# Binder side chains at the face of an autophagy-related protein 16-2-like target

The target was autophagy-related protein 16-2-like isoform X1 from Serpentes, the snakes.

Target sequence: MEDRVTSLSLSSDQLQLLSCSRDNALRLIDLRVFAVRQVFRADGFRCGSDGTKAVLSPDKRYTLVGSVDGTIFLWNTRTGKLETRLAGVHRSSVNAVAWCPFGIRIGSVDQCRKVVLWR

Starting binder sequence: SYNRYTLVIVDEDGNTQLELDLELPEAKFEKLEDDDDDDTEEYLLDIETDDYDIASELVVSKKDKKKYTGEAVVFNKKTKKLKVMRNTLKKQ

Co-folded model of the target and the binder:
Amino acid sequence: MEDRVTSLSLSSDQLQLLSCSRDNALRLIDLRVFAVRQVFRADGFRCGSDGTKAVLSPDKRYTLVGSVDGTIFLWNTRTGKLETRLAGVHRSSVNAVAWCPFGIRIGSVDQCRKVVLWR
Amino acid sequence: SYNRYTLVIVDEDGNTQLELDLELPEAKFEKLEDDDDDDTEEYLLDIETDDYDIASELVVSKKDKKKYTGEAVVFNKKTKKLKVMRNTLKKQ
Repeated sequence: MEDRVTSLSLSSDQLQLLSCSRDNALRLIDLRVFAVRQVFRADGFRCGSDGTKAVLSPDKRYTLVGSVDGTIFLWNTRTGKLETRLAGVHRSSVNAVAWCPFGIRIGSVDQCRKVVLWR
Repeated sequence: SYNRYTLVIVDEDGNTQLELDLELPEAKFEKLEDDDDDDTEEYLLDIETDDYDIASELVVSKKDKKKYTGEAVVFNKKTKKLKVMRNTLKKQ
């Protein structure tokens, strides 16, 4: 690995590890065999700091991460494809994101400490 | 003028994760202008403490504005953890 890992997140079943790296990619790692199962990249996604935290949804169907421009990126874990972008609210780097454990709602915080609850 | 409230934030199992006694001015509540329910009102409430930044969306009965319920995103400044949880805000 040539680039700095900014976060590691364990899936709820503890079988998968989601990494976020300064190479602007998320990787889903199967811990039973220590193999990368998916790589997530998108045009416009840029990791904003060494503390950028990516998360896996509780049901493991999606990954979520914030970008330097304030956009939040969401990928489908099965297909590896970008599912959506959440933009237009944060005006600085989004360094942390969170899922509601019992719903689809998302929370985010940027480097200026603006906290957003997404509808 | 300021009123006193108790804010309780619970996890998905119903366990209390945070309980705060707050004194808040009426201006801190930002009313959302929706045309949905005639019996309730929705508010945004952003709270900063030494340890937390909290953004809440709350629902309250128009008839009795004492108990607000909803969801909050909570940023713990010490641990740098961000969570979405349920909250209740009760006027004392």

All structures and all effects on binding described here were computed with a structure prediction model, and none was measured in the laboratory.

## The acidic stretch and strands 4 and 5

The first candidate carried the replacement D35→N, in a loop of the binder. D35 had no steady contact with the target. The candidate was predicted to bind about as well as the starting design, which remained the incumbent. N35 also stayed clear of the target, although the binder's F75 now packed against the target's R113. Removing a charge this far from the partner probably had little to act on.

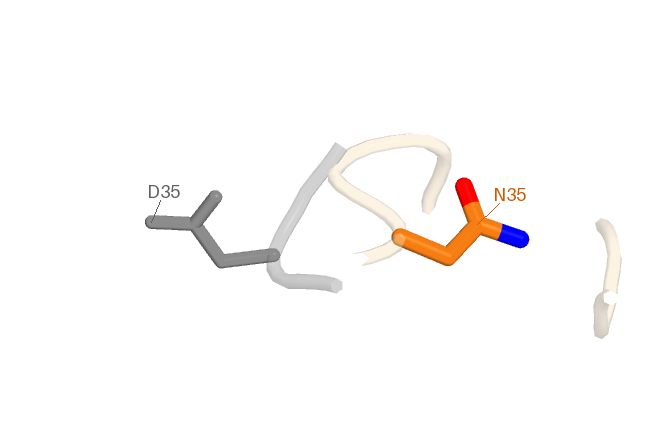
Close-up of D35→N, with the old side chain in gray and the new one in orange; target residues would be blue, but none was close enough to be drawn. Only one of the repeated predictions is pictured each time, with dashes for its possible hydrogen bonds; the text goes by what most predictions agree on, which may be fewer bonds.

The next candidate was E57→L, on strand 4 of the binder. E57 formed salt bridges with the target's R105 and R119. The modelled interaction got weaker, and the incumbent was kept. The model did not settle on a trustworthy placement, so there were no new contacts to interpret. Leucine carries no charge, and the likely cost was the loss of an acid facing two arginines.

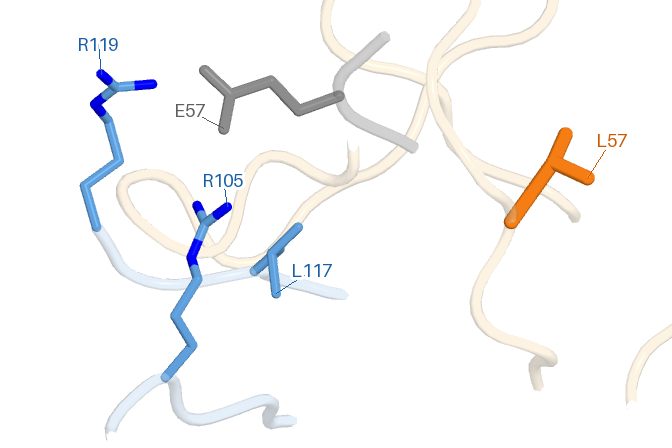
Close-up of E57→L, laid onto the earlier design's pose, with the target's R105, L117 and R119.

A55→R/A72→S followed, on neighboring strands 4 and 5. A55 packed on the target's V115, while A72 only grazed L117. No real change in binding was predicted, and the incumbent stood. R55 still lay against V115, and S72 lost the marginal touch on L117. The main contact of the pair survived, which may be why so little shifted.

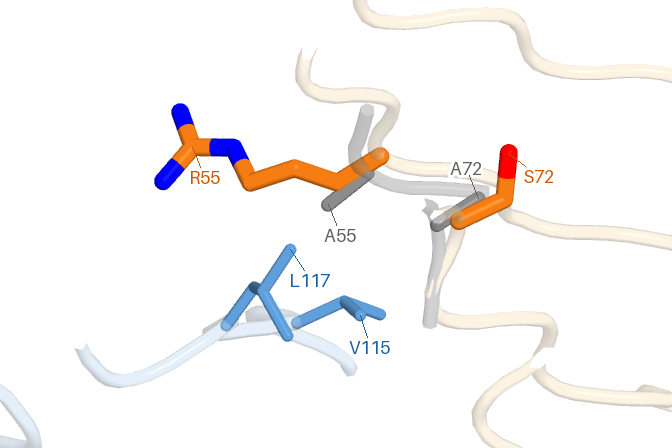
Close-up of A55→R/A72→S, with the target's V115 and L117.

Strand 4 was changed again in D53→E/E57→I. D53 came just within reach of the target's R113 and V115, and E57 held its salt bridges to R105 and R119. This candidate was predicted to bind worse than the incumbent, which was therefore retained. Its pose was too uncertain to yield contacts. Isoleucine, like leucine, cannot pair with arginine, which may explain the drop, but the share due to E53 cannot be separated.

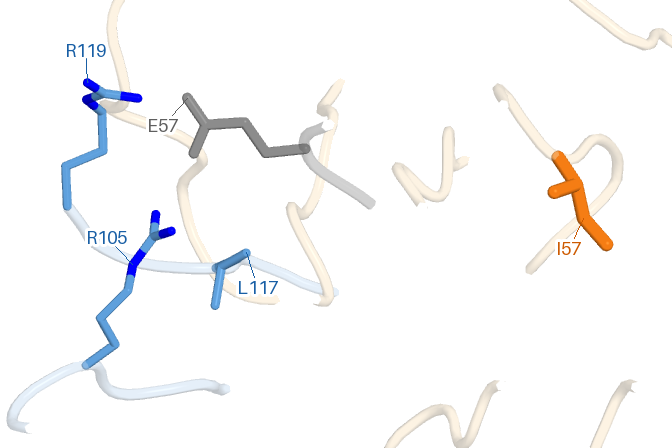
Close-up of E57→I, laid onto the earlier design's pose, with the target's R105, L117 and R119.

Next came E57→R alone, which put a basic residue where the acid had met R105 and R119. The modelled interaction became much weaker, and the incumbent did not change. No reliable arrangement of the new side chain emerged. Repulsion between like charges is the probable reason.

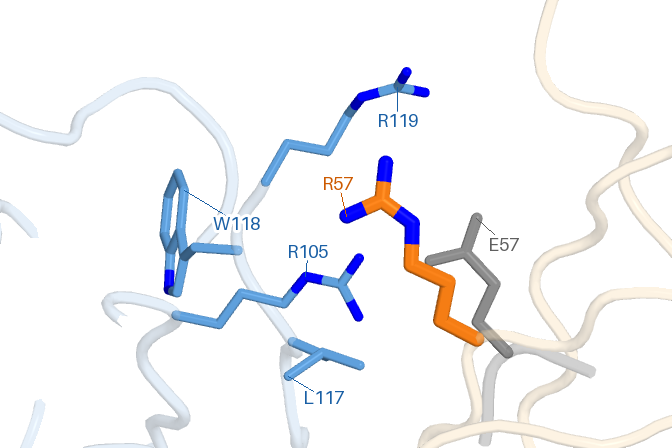
Close-up of E57→R, with the target's R105, L117, W118 and R119.

E57→K tested the other common basic side chain at the same place, again in exchange for the salt bridges to R105 and R119. It too was predicted to bind far worse, and the incumbent was kept. The model again gave no dependable contacts for the new residue. Lysine shares arginine's positive charge, so the same repulsion would account for both results.

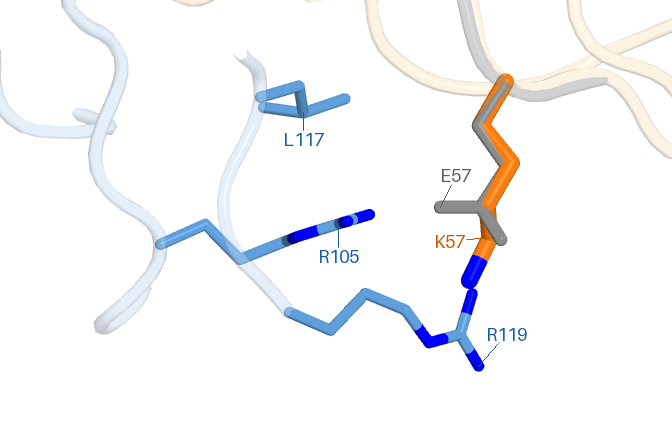
Close-up of E57→K, laid onto the earlier design's pose, with the target's R105, L117 and R119.

## The loop at position 12 and the strand 5 edge

The following candidate, E12→Q, changed a loop residue of the binder that packed on the target's P101 and F102. Predicted binding was essentially level with the incumbent, which stayed in place. Q12 rested on the same two residues. Glutamine is close to glutamate in size, and the charge appeared to add little beside a proline and a phenylalanine.

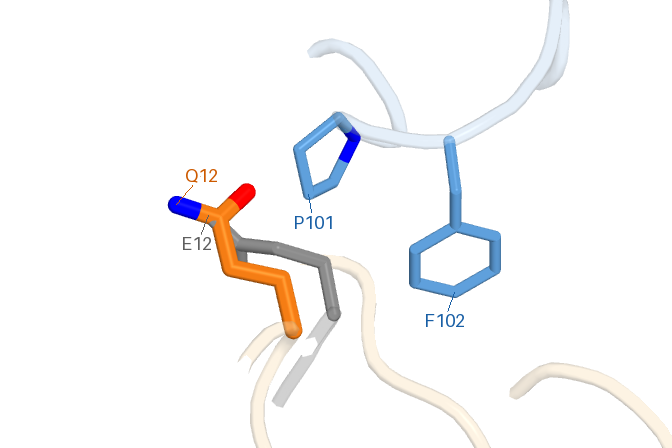
Close-up of E12→Q, with the target's P101 and F102.

E57→W/E71→F replaced two acids at once, on strands 4 and 5. E57 bridged to the target's R105 and R119, and E71 to R105. The modelled interaction got much weaker, so the incumbent was not replaced. Neither aromatic residue was placed with confidence. Both acids facing R105 had gone, a plausible cause, though the pair does not show how much each mattered.

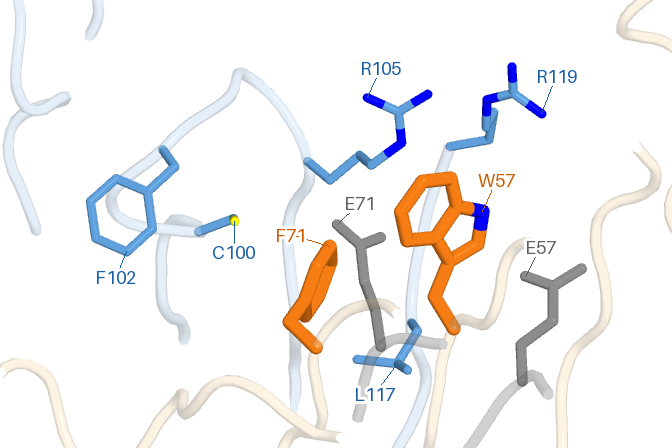
Close-up of E57→W/E71→F, with the target's C100, F102, R105, L117 and R119.

The loop was then revisited with E12→G, which removed the side chain that lay on P101 and F102. The prediction was again no different in any meaningful way, and the incumbent remained. G12 kept only a slight touch on F102, and E57 of the binder no longer bridged to R119. Why these losses cost nothing is not evident from the contacts; the loop side chain may simply contribute little.

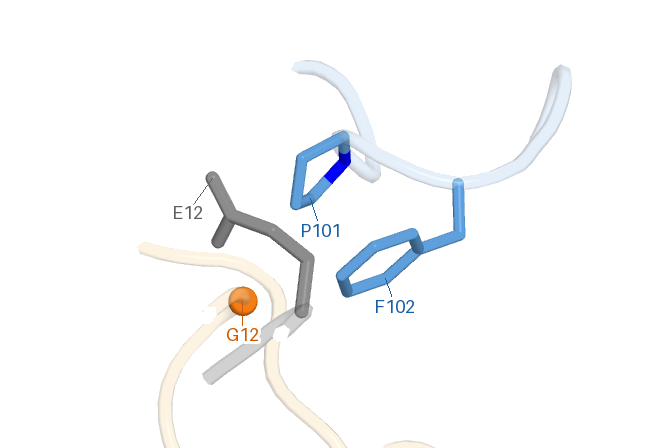
Close-up of E12→G, with the target's P101 and F102.

A72→V enlarged the strand 5 residue that skimmed the target's L117. The candidate matched the incumbent in predicted binding and was not carried forward. V72 made the same marginal contact with L117. The added bulk evidently gained no new surface, which fits the flat result.

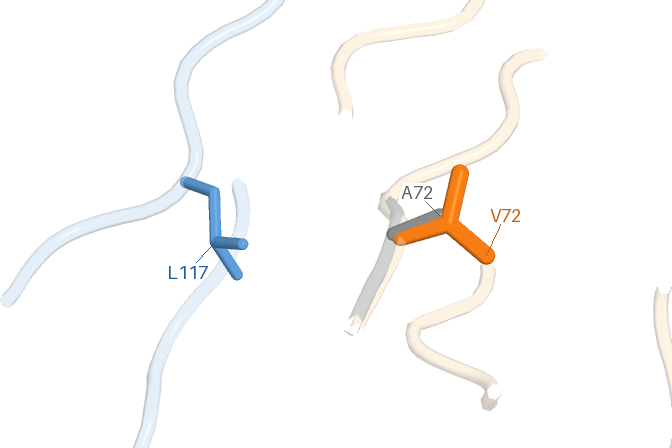
Close-up of A72→V, with the target's L117.

## Across strands 3 to 6

A55→V/E57→D returned to strand 4. A55 packed on the target's V115, and E57 formed salt bridges with R105 and R119. This candidate was predicted to bind better, and it became the new incumbent. V55 still packed on V115, D57 kept both salt bridges and also packed on R105, and the binder's F75 now reached V115. A larger hydrophobic side chain at 55 and a retained negative charge at 57 both suit these neighbors, but the replacements came together and neither can be given the credit.

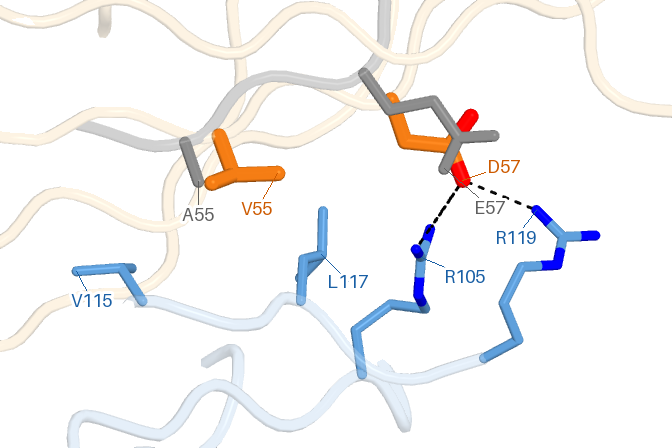
Close-up of A55→V/E57→D, with the target's R105, V115, L117 and R119.

On this new background, L82→Y altered strand 6. L82 was packed among the target's A96, V97, A98, G107, S108 and V109. The modelled interaction weakened greatly, and the incumbent was unchanged. The position of Y82 could not be read with confidence. Tyrosine is bulkier than leucine and carries a polar hydroxyl, so it was probably a poor fit for such a closely surrounded, largely nonpolar site.

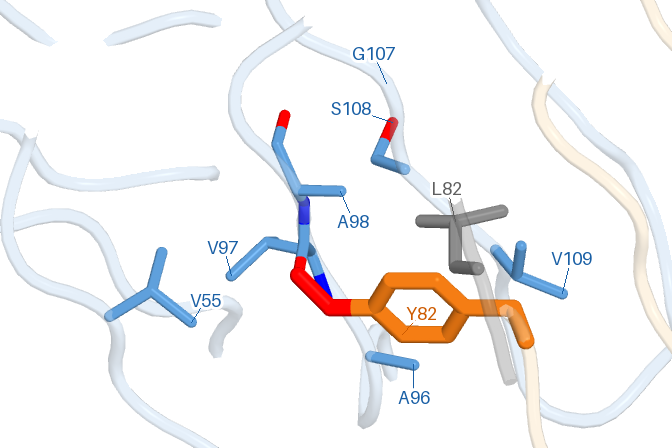
Close-up of L82→Y, with the target's V55, A96, V97, A98, G107, S108 and V109.

E42→P/R86→V combined changes on strands 3 and 6. E42 made a salt bridge with the target's R119, and R86 packed on F102. Predicted binding held steady, and the incumbent was retained. P42 had no steady contact, and V86 only just met F102. The contacts alone do not explain why both losses were tolerated; these outer interactions may be weak, or one change may have offset the other.

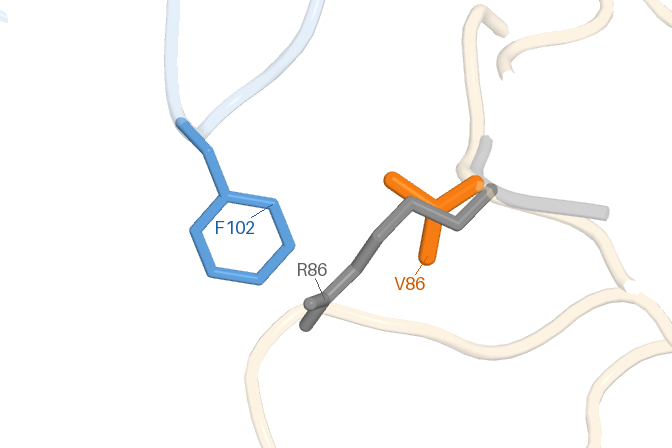
Close-up of R86→V, with the target's F102.

D53→I then changed strand 4, where D53 lay at the margin of the target's R113 and V115. The candidate was predicted to bind better than the incumbent and took its place. I53 packed on both residues. Although an acid might seem the natural partner for R113, the larger nonpolar side chain probably gained more by covering V115 and the carbon chain of the arginine.

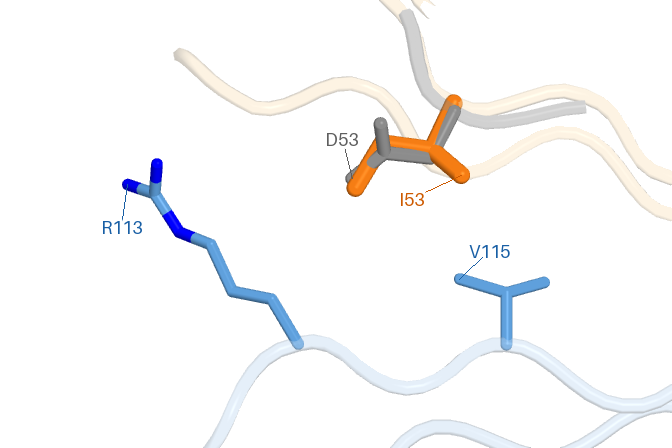
Close-up of D53→I, with the target's R113 and V115.

V84→F enlarged a strand 6 residue that packed on the target's A98, W99 and C100. The modelled interaction got stronger once more, making this the new incumbent. F84 stayed against W99 and C100 and extended to R105, I106 and L117, while its packing on A98 was no longer seen. The broad aromatic ring likely covered more of the target's surface than valine could.

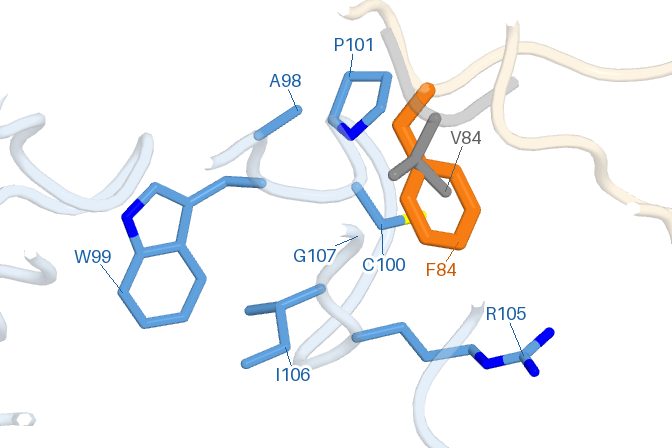
Close-up of V84→F, with the target's A98, W99, C100, P101, R105, I106 and G107.

D57→A/K83→L came next. In the incumbent, D57 bridged to the target's R105 and packed on L117, while K83 hardly reached A98. The candidate was predicted to bind far worse and was set aside. Neither new residue had a reliable placement. Losing the acid opposite R105 is the likelier cause, given the earlier results at 57, but the effect of L83 was not isolated.

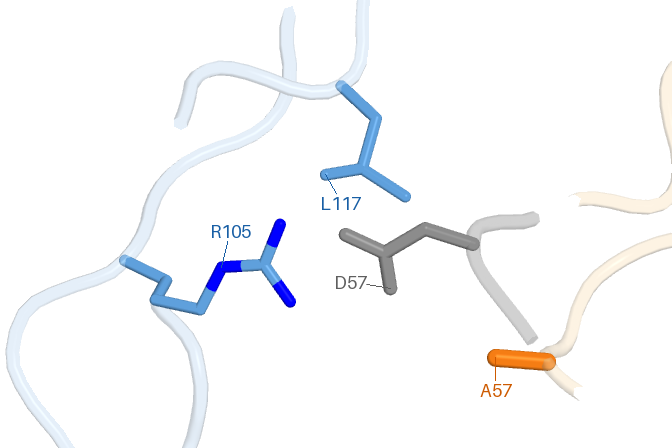
Close-up of D57→A, laid onto the earlier design's pose, with the target's R105 and L117.

K77→R/K83→G changed a loop residue and a strand 6 residue. K77 packed on the target's R113 despite their like charges, and K83 grazed A98. No clear difference in binding was predicted, and the incumbent was kept. R77 had no steady contact, G83 still grazed A98, and the binder's L82 lost its packing on G107. Arginine kept the positive charge at 77, so the unfavorable pairing with R113 was not relieved in kind.

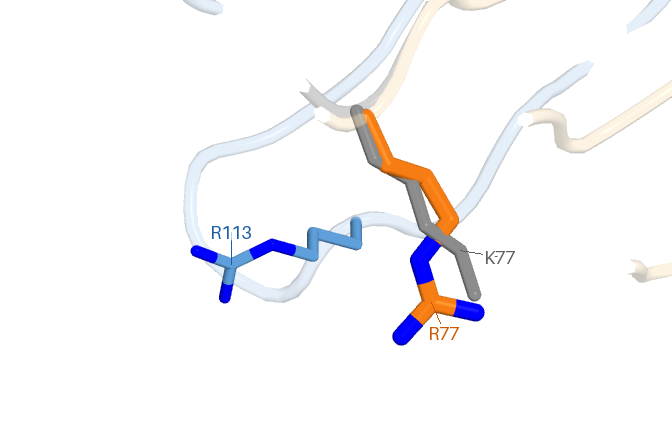
Close-up of K77→R, with the target's R113.

## The assembled interface

The overall best was the design that gained V84→F, which also carried A55→V, E57→D and D53→I. It was predicted to bind far better than the starting design, with a confidently modelled interface.

Final binder sequence: SYNRYTLVIVDEDGNTQLELDLELPEAKFEKLEDDDDDDTEEYLLDIETDDYIIVSDLVVSKKDKKKYTGEAVVFNKKTKKLKFMRNTLKKQ

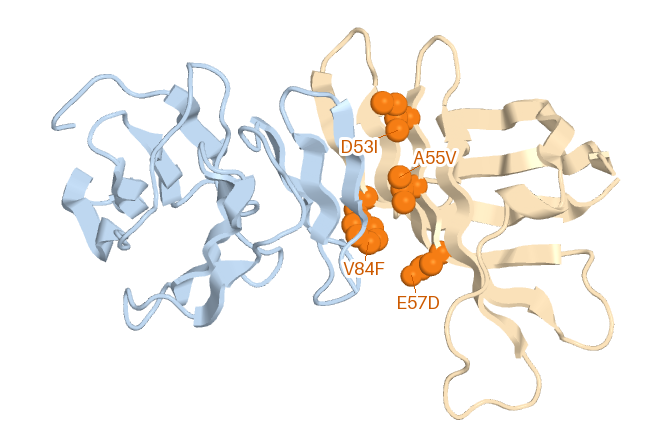
The whole final complex, with the target in pale blue, the binder in pale orange and the side chains that differ from the start as orange spheres.

## What this target wants from a binder

The predictions favor an acid at binder position 57, facing the target's R105 and, in some models, R119. Aspartate was part of an improved pair, whereas every neutral or basic replacement there accompanied a loss. Lysine and arginine, each tested alone, were especially unfavorable. E71 also faced R105, but its own importance remains unresolved because it was changed only alongside E57.

Around that charged center, the predictions favor nonpolar cover. Isoleucine at 53 suited R113 and V115, and phenylalanine at 84 suited the surface from W99 to L117. Valine at 55 fitted V115, though its separate benefit is unproven. Leucine at 82 is best kept, since tyrosine, the only alternative tried, was strongly disfavored.

Positions 12, 35 and 72 tolerated the replacements tried, so they appear to offer little leverage. The paired changes at 42 and 86, and at 77 and 83, were also neutral, but opposing effects within each pair cannot be excluded. The main things to avoid are a basic residue facing R105 and R119, and a bulkier, polar ring in the site occupied by L82.